# Tuning a nanobody against a Clostridium DUF4363 protein

The surface this nanobody covers is a helical face of a DUF4363 domain-containing protein from Clostridium, where acidic, polar and hydrophobic side chains lie close together. Every structure and binding outcome here is computed, and none is measured.

Target sequence: MKNILTSLGLFLALISFMFYSHIKLNKACIEIIDISENLEELISNEDWEGGYTKAIELIDSVTQSSTPLSLYINHTEFDNISSEAIKLTQYIETTDEEDSLASIHLIKFSAETMLKLQEIRLKNIF

Starting nanobody: DVQLQESGGGLVQAGGSLRLSCAASGSLGELQTVGWWRQAPGKEREFVARIKGGGLMYLADSVKGRFTISIDSAENTLALQMNRLKPEDTAVYYCFALDQLVYWGQGTQVTVSS

In silico complex, binder last:
């Protein structure tokens, strides 16, 4: 009896953690996509100061999403996004529109891919 | 982790000067970028100035010619010299560092009266 209640408690805790982690990851991906779209507009209009500001905001968003609770999914993709965003700040500083837009599109694609994989994984569990 | 502590903020009349300092827990010279941002009441945080590794400096257009950014390697502090201050410069000034992550200080208030 006590072992069954203990096992049920652990199961419910795991489900709650999984649900929490899924929600947090989806929000992080959507935020990265939104910032990337804003960045694309800023760079296309040659607003390099605004673009730099948004690129730092992007890195800050990834920084805050890299807590231990964010390890539910592929940590490597967050690292790749952070690395590309750091490169993006350098392209912005040299007013390199072509490399900036390429970087922004790669970041957006990576976040969209993470979001899509989360939807597929949830379907496979249920 | 990089911990940042700002100092030197205060109240000053328009046309006056202030010098902000930022102390870091790690070597400032080893960071990719260090700098200053500010946030005026009811507005988004905006870039002010930064120094990259190698000593290359960037300043926002709104502060070029009035603000100077420097690193004191001996004291491991980042400084922002603000001259010819305007009421528009009133904000909370944040020290920031960029490495693999973004690190922020707690902020120091700068108020420029008319």
């Amino acid at each position: 009896m006590k072992n069954i209640l203990t096992s049920l408690g652990l199961f419910l805790a795991l489900i709650s953690f999984m649900f929490y982690s899924h929600i947090k990851l989806n929000k992080a991906c959507i935020e990265i996509i939104d910032i990337s779209e804003n960045l694309e507009e800023l760079i296309s209009n040659e607003d390099w100061e605004g673009g730099y500001t948004k690129a730092i905001e992007l890195i800050d968003s990834v920084t805050q999403s890299s807590t231990p609770l964010s390890l539910y999914i592929n940590h490597t993709e967050f690292d790749n996004i952070s690395s590309e965003a750091i490169k993006l700040t350098q392209y912005i500083e040299t007013t390199d529109e072509e490399d900036s837009l390429a970087s922004i599109h790669l970041i957006k694609f990576s976040a969209e891919t993470m979001l899509k994989l989360q939807e597929i994984r949830l379907k496979n569990i249920f | 982790d990089v911990q940042l502590q700002e100092s030197g903020g205060g109240l000053v009349q328009a046309g006056g000067s202030l010098r902000l300092s930022c102390a870091a827990s790690g070597s400032l010279g080893e960071l990719q970028t260090v700098g200053w941002w500010r946030q005026a009441p009811g507005k988004e945080r905006e870039f002010v100035a930064r120094i990259k590794g190698g000593g290359l400096m960037y300043l926002a257009d709104s502060v070029k010619g009035r603000f100077t950014i420097s690193i004191d390697s001996a004291e491991n502090t980042l400084a922002l010299q603000m001259n010819r201050l305007k009421p528009e410069d009133t904000a909370v000034y944040y020290c920031f560092a960029l490495d693999q992550l973004v690190y922020w200080g707690q902020g120091t208030q700068v108020t420029v009266s008319s």

Numbering runs sequentially along each chain, without an antibody scheme. Each round changes the binder and compares it with the current lead, the best design so far.

## Round 1: R50K/F96K/V102I

Problem: Arg50 in CDR2 forms a salt bridge with target Glu93 and a hydrogen bond with target Tyr52. In CDR3, Phe96 grazes target Tyr52 and Ile56, while Val102 rests on target Ile56 and Ile59. Does R50K/F96K/V102I reduce affinity?

Solution: Yes, predicted affinity falls sharply. No reliable bound arrangement emerges, so the cause cannot be traced to one change.

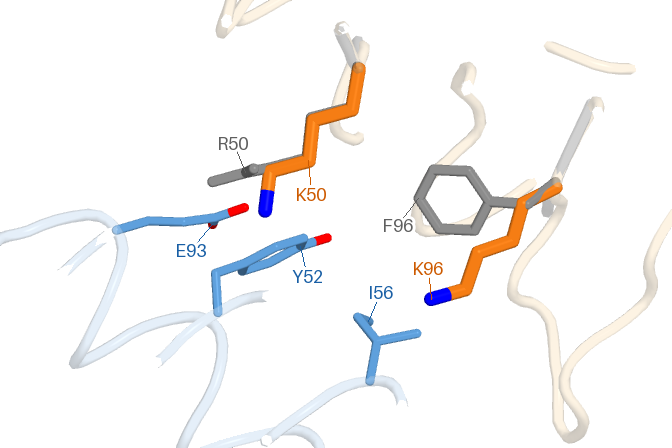
R50K/F96K overlaid on the starting pose near target Tyr52, Ile56 and Glu93, with old side chains gray, new ones orange and target residues blue. Only one of the repeated predictions is pictured each time, with dashes for its possible hydrogen bonds; a bond that most other predictions lack is treated as absent in the text.

## Round 2: V102L

Problem: Val102 lies against target Ile56 and Ile59. With leucine there, would the binder hold on more firmly?

Solution: Yes, more firmly in the prediction, and V102L enters the lead. Leucine keeps both isoleucine contacts and reaches target Asp60, so its extra length probably fills the space better. Binder Gln32 and Thr33 also gain contacts with target Tyr52.

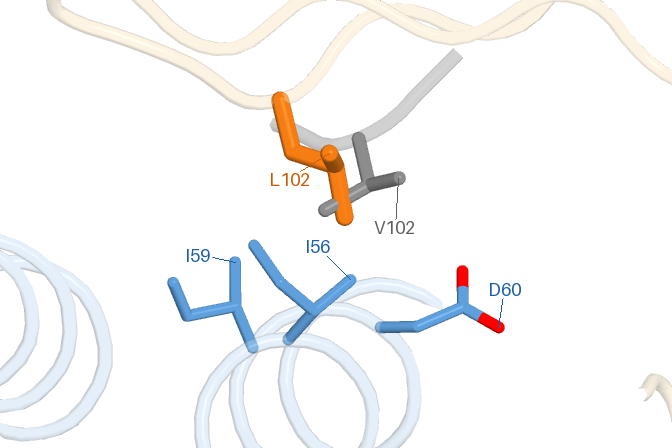
V102L beside target Ile56, Ile59 and Asp60.

## Round 3: K52Y

Problem: Lys52 in CDR2 makes a salt bridge with target Glu93. Is K52Y better, worse or equivalent?

Solution: Equivalent, as modelled, so the lead stays. Tyrosine gives up the charge pairing but still leans on Glu93, suggesting that this salt bridge is dispensable.

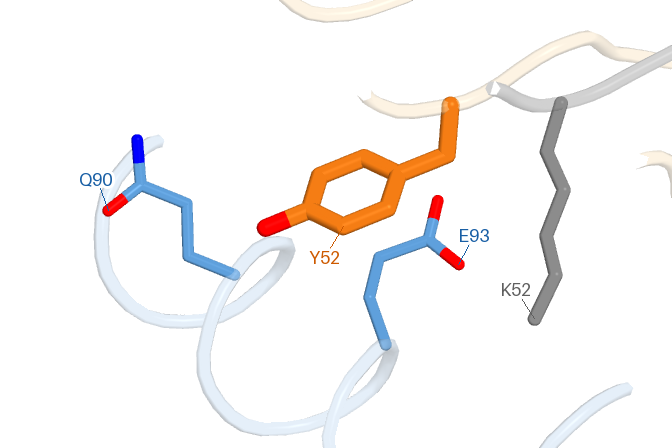
K52Y near target Gln90 and Glu93.

## Round 4: T33S/K52G/L98W

Problem: Thr33 in CDR1 touches target Tyr52, Lys52 pairs with target Glu93, and Leu98 in CDR3 meets target Thr89. After T33S/K52G/L98W, is binding more or less avid?

Solution: Much less avid, the prediction says, with no convincing complex. Trimming two side chains may cost contact, or the bulky tryptophan may not fit.

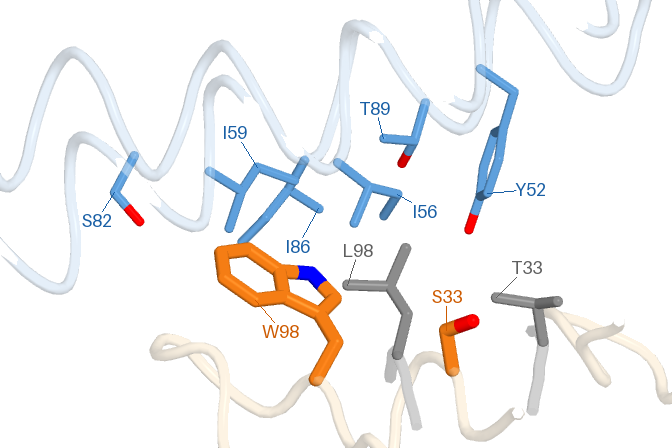
L98W and T33S near target Tyr52, Ile86 and Thr89.

## Round 5: Q32I/Y58R/Q100D

Problem: Gln32 in CDR1 hydrogen-bonds to target Tyr52 and Thr89, Tyr58 in CDR2 lies on target Glu49, and Gln100 in CDR3 brushes target Ile86. Does Q32I/Y58R/Q100D reduce affinity?

Solution: No, predicted affinity rises, and all three changes carry forward. Ile32 settles against target Gln90, Arg58 forms a salt bridge with Glu49, and Asp100 remains peripheral. Binder Leu98 also gains contact with Ile86. The new charge pairing plausibly helps, though this round cannot apportion credit.

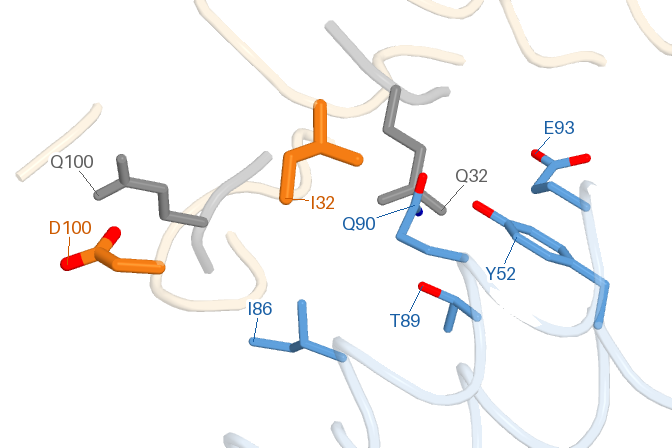
Q32I and Q100D near target Ile86, Thr89 and Gln90.

## Round 6: R50V/R58N/L98E

Problem: Arg50 now pairs with target Glu49 and Glu93, Arg58 pairs with Glu49, and Leu98 covers target Ile86 and Thr89. Would R50V/R58N/L98E give a firmer hold?

Solution: No, the predicted hold is far weaker, and the binder finds no dependable placement. Removing two positive charges and adding a negative one probably suits this acidic face poorly.

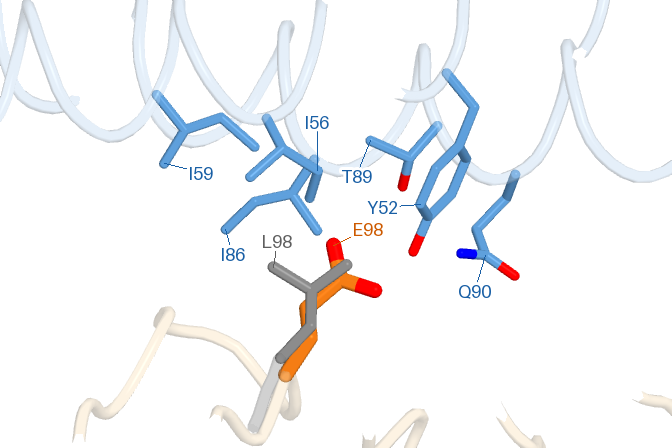
L98E overlaid on the lead's pose near target Ile86 and Thr89.

## Round 7: T33W/R50N/D100Y

Problem: Thr33 skims target Tyr52, Gln90 and Glu93, Arg50 bridges target Glu49 and Glu93, and Asp100 brushes target Ile86. Is T33W/R50N/D100Y better, worse or equivalent?

Solution: Far worse by prediction, with no trustworthy pose. Asparagine cannot replace arginine's salt bridges, and the added rings may crowd the interface.

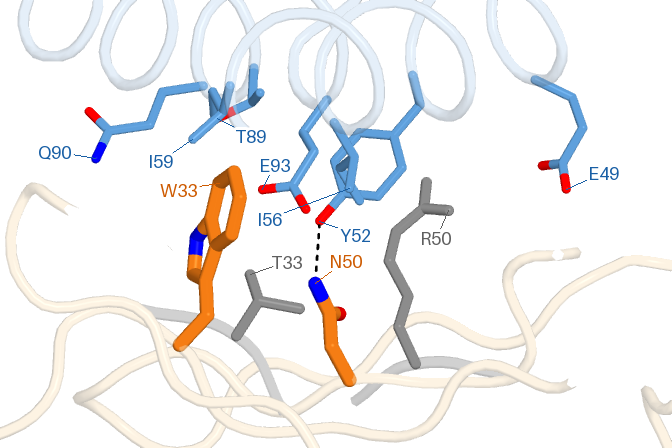
T33W and R50N near target Glu49, Tyr52 and Glu93.

## Round 8: T33F/L56I/R58I

Problem: Thr33 only skims the target, binder Leu56 in CDR2 has no lasting contact, and Arg58 pairs with target Glu49. After T33F/L56I/R58I, is binding more or less avid?

Solution: Much less avid, as computed. Phe33 gains packing against target Tyr52, Thr89 and Glu93, while binder Ile56 stays uninvolved. Ile58 loses the salt bridge, and binder Lys52 loses a hydrogen bond to target Gln90. The added packing apparently does not compensate.

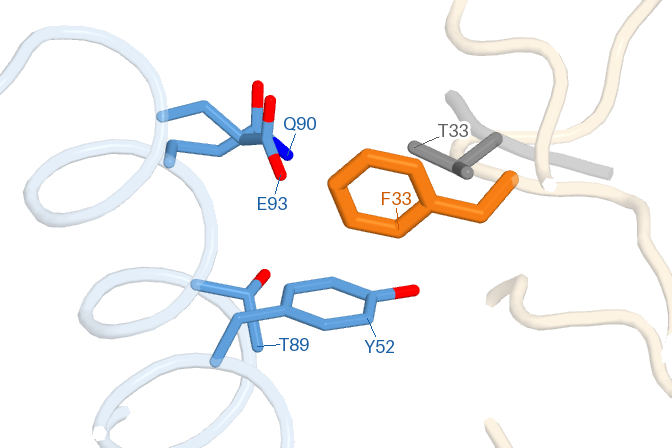
T33F beside target Tyr52, Thr89 and Glu93.

## Round 9: R58G

Problem: Arg58 offers its positive charge to target Glu49. Does R58G reduce affinity?

Solution: Yes, predicted affinity decreases. Glycine makes no lasting contact. This single change shows that Arg58 contributes in the model, most likely by reaching the acidic patch.

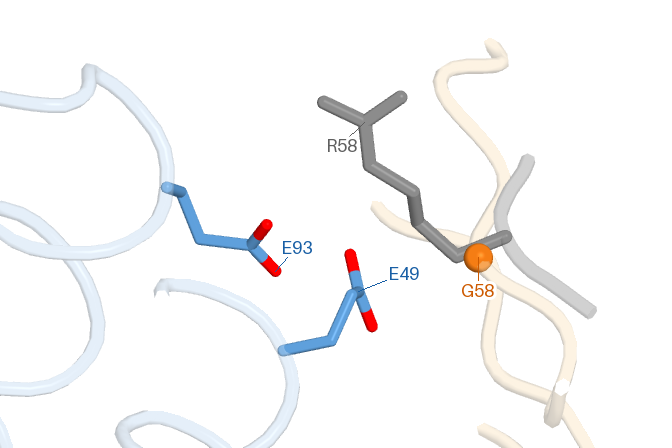
R58G near target Glu49 and Glu93.

## Round 10: I32S/R58G/L102A

Problem: Ile32 rests on target Gln90, Arg58 pairs with target Glu49, and Leu102 lies on target Ile59 and Asp60. Would I32S/R58G/L102A give a firmer hold?

Solution: No, the modelled hold is far weaker. Ser32 merely grazes the target, Gly58 loses contact, and Ala102 trades its packing for a backbone hydrogen bond to target Thr63. The drop exceeds that of R58G alone, suggesting that shrinking one or both hydrophobic side chains adds a cost.

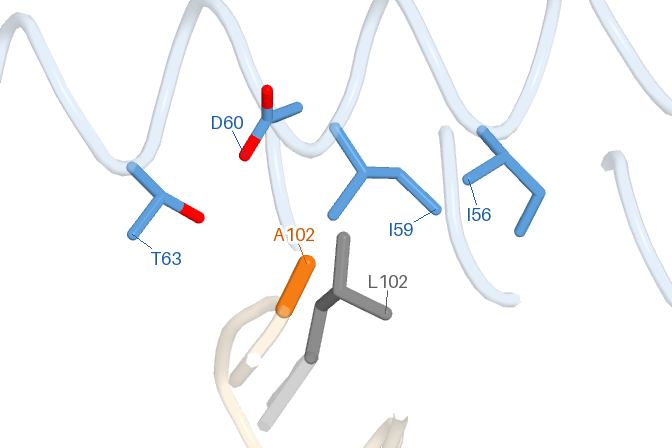
L102A near target Ile59, Asp60 and Thr63.

## Round 11: K52Y/G53K/G54A

Problem: Lys52 now hydrogen-bonds to target Gln90, while its CDR2 neighbours Gly53 and Gly54 have no persistent contacts. Is K52Y/G53K/G54A better, worse or equivalent?

Solution: Better, by prediction, and the trio joins the lead. Binder Tyr52 lies across target Gln90 and Glu93, Lys53 brushes Gln90, and Ala54 stays clear. Arg58 gains a hydrogen bond to the Glu93 backbone. K52Y alone was neutral in an earlier lead, so context probably matters: replacing the glycines may steady the loop, and Lys53 preserves its charge.

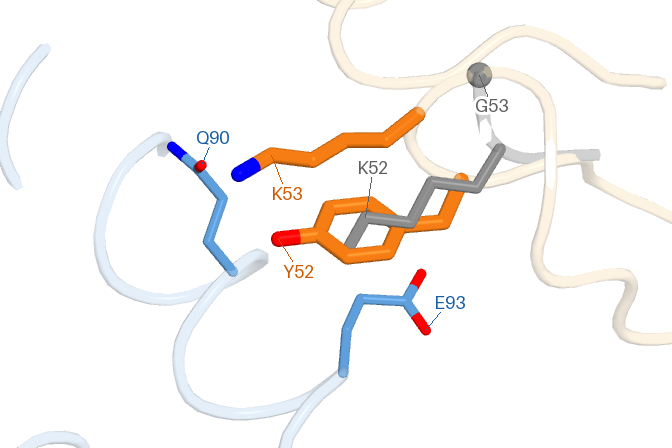
K52Y and G53K beside target Gln90 and Glu93.

## Round 12: L102F

Problem: Leu102 sits against target Ile59 and Asp60. After L102F, is binding more or less avid?

Solution: Far less avid in the model, which yields no credible complex. Phenylalanine is also hydrophobic, so its broad, rigid ring is the likely obstacle.

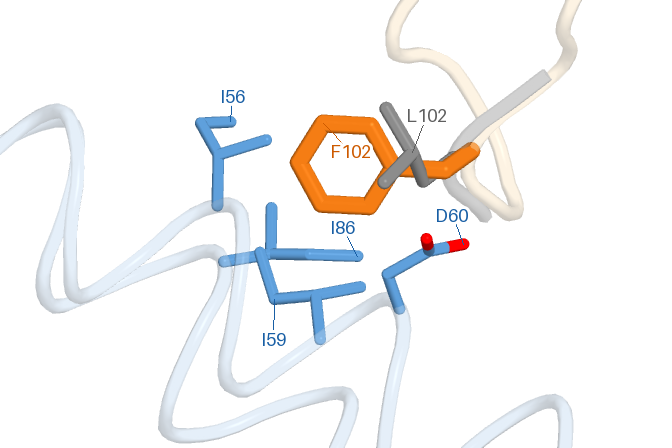
L102F overlaid on the lead's pose near target Ile56, Ile59 and Asp60.

## Round 13: L98F/L101A/L102G

Problem: In CDR3, Leu98 covers target Ile86 and Thr89, Leu101 grazes Ile86, and Leu102 meets target Ile59 and Asp60. Does L98F/L101A/L102G reduce affinity?

Solution: Yes, predicted affinity drops steeply, and the placement becomes uncertain. Enlarging one leucine and cutting back the others probably spoils the loop's hydrophobic fit.

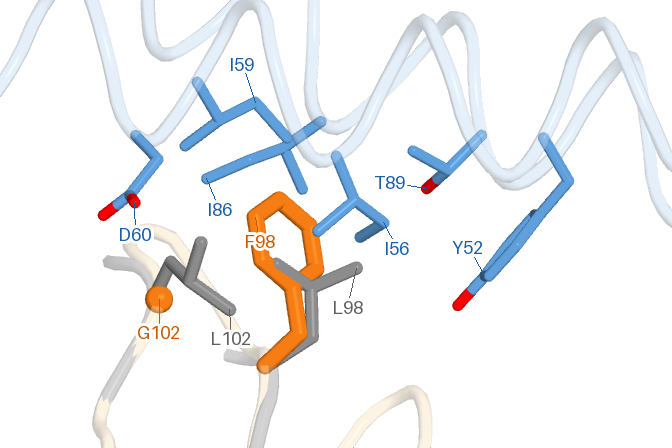
L98F and L102G overlaid on the lead's pose near target Ile59, Ile86 and Thr89.

## Round 14: T33V/R50K/Y52F

Problem: Thr33 skims target Tyr52 and Glu93, Arg50 bridges target Glu49 and Glu93, and binder Tyr52 covers target Gln90 and Glu93. Would T33V/R50K/Y52F give a firmer hold?

Solution: No, a far weaker hold is predicted. Val33 loses contact, and Lys50 and Phe52 each retain only Glu93. Lysine keeps the charge but seems unable to span the glutamates as arginine does, although the other changes may share the blame.

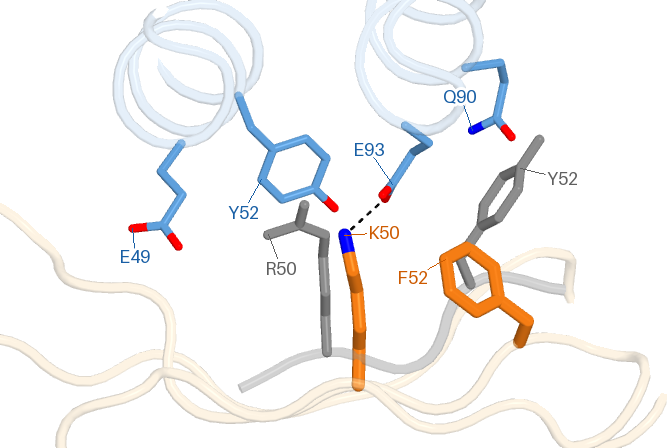
R50K and Y52F near target Glu49, Gln90 and Glu93.

## Round 15: L31M

Problem: Leu31 in CDR1 makes no sustained contact with the target. Is L31M better, worse or equivalent?

Solution: Equivalent, as computed, and the lead keeps leucine. Methionine also stays off the target, which probably explains the indifference.

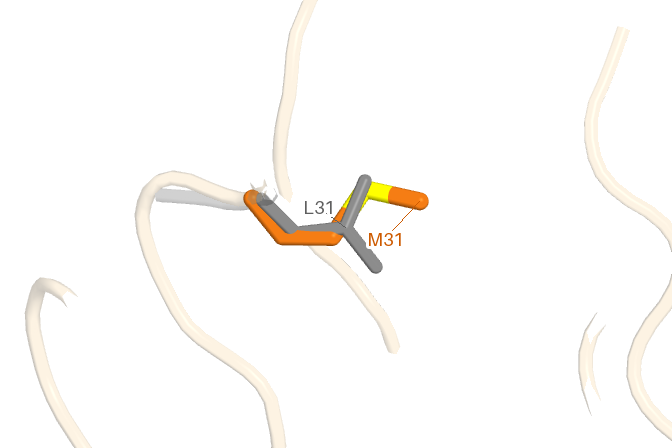
L31M, with no target residue close enough to draw.

## Round 16: Y52K/D100Y/L102F

Problem: Binder Tyr52 covers target Gln90 and Glu93, Asp100 brushes target Ile86, and Leu102 meets target Ile59 and Asp60. After Y52K/D100Y/L102F, is binding more or less avid?

Solution: Much less avid, by prediction, with no well-defined pose. L102F did this alone, so the result says little about its companions.

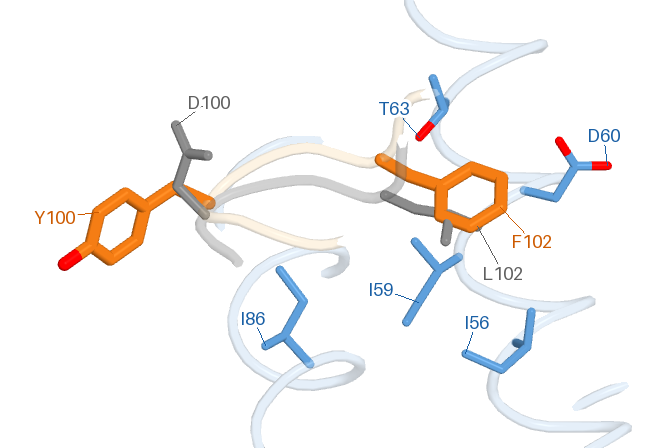
L102F and D100Y near target Ile59, Asp60 and Ile86.

## Round 17: T33H/Y52R/L98I

Problem: Thr33 skims target Tyr52 and Glu93, binder Tyr52 covers target Gln90 and Glu93, and Leu98 rests on target Ile86 and Thr89. Does T33H/Y52R/L98I reduce affinity?

Solution: Yes, predicted affinity falls a long way. His33 gains hydrogen bonds to target Tyr52 and Gln90, Arg52 touches only Glu93, and Ile98 exchanges Thr89 for target Ile56. These contacts do not explain so large a loss.

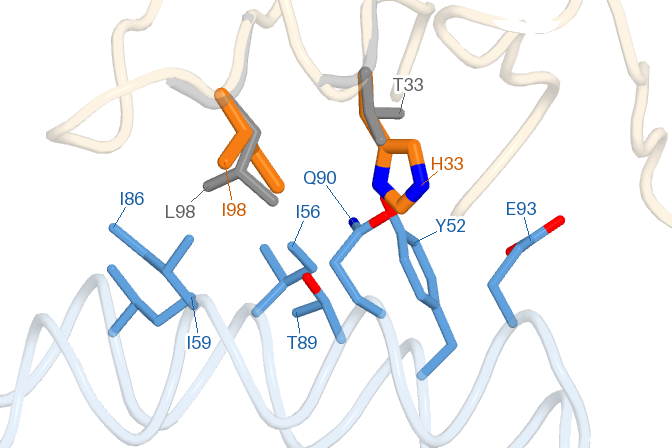
L98I and T33H near target Tyr52, Ile56, Ile86 and Gln90.

## Round 18: I32Q/R50E/R58N

Problem: Ile32 rests on target Gln90, Arg50 bridges target Glu49 and Glu93, and Arg58 now engages both the charge and backbone of Glu93. Would I32Q/R50E/R58N give a firmer hold?

Solution: No, the predicted hold is far weaker, with no reliable placement. Glu50 would face like charges, and Asn58 cannot form a salt bridge, so electrostatics is a likely cause.

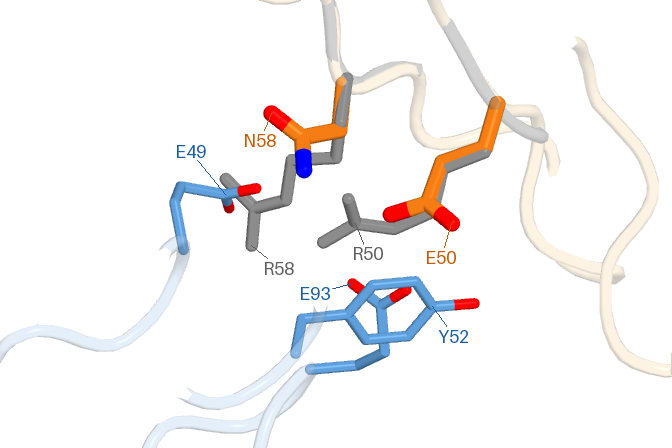
R50E and R58N overlaid on the lead's pose near target Glu49, Tyr52 and Glu93.

## The best design and what this target favors

The best design comes from round 11 and carries Q32I/K52Y/G53K/G54A/Y58R/Q100D/V102L. It is predicted to bind far better than the start, with moderate confidence in the modelled interface.

Final nanobody: DVQLQESGGGLVQAGGSLRLSCAASGSLGELITVGWWRQAPGKEREFVARIYKAGLMRLADSVKGRFTISIDSAENTLALQMNRLKPEDTAVYYCFALDDLLYWGQGTQVTVSS

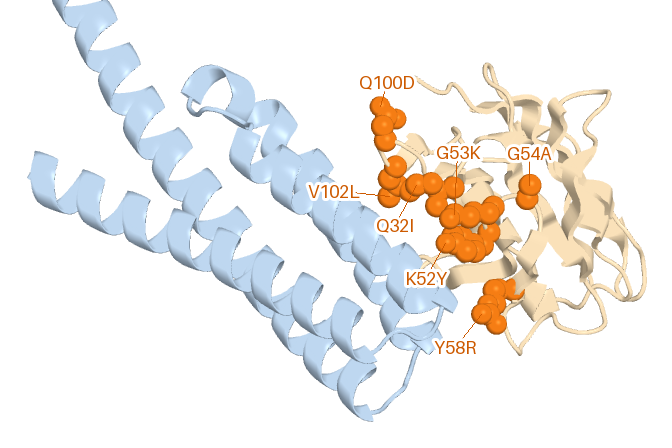
The final complex, with the target pale blue, the binder pale orange and side chains that differ from the start as orange spheres.

The predictions favor arginines at binder positions 50 and 58, facing target Glu49 and Glu93. Arg58 has direct support from a single change. Every replacement of Arg50 fares badly, though always alongside other changes.

They also favor leucine at binder position 102, against target Ile59 and Asp60, where valine does less well and phenylalanine far worse. Leu98 appears suited to target Ile86 and Thr89, and binder Ile32 and Tyr52 to the surface around Gln90, although those preferences rest on combined changes. The unchanged framework completes the interface: binder Trp37 and Trp104 lie on target Ile56, and Arg45 pairs with target Asp60.

The predictions argue against removing or reversing the positive charges opposite the glutamates, and against greatly enlarging or shrinking the contacting CDR3 leucines. Rings at binder position 33 also deserve caution, since they appear only in variants that fare far worse, even when they add contacts.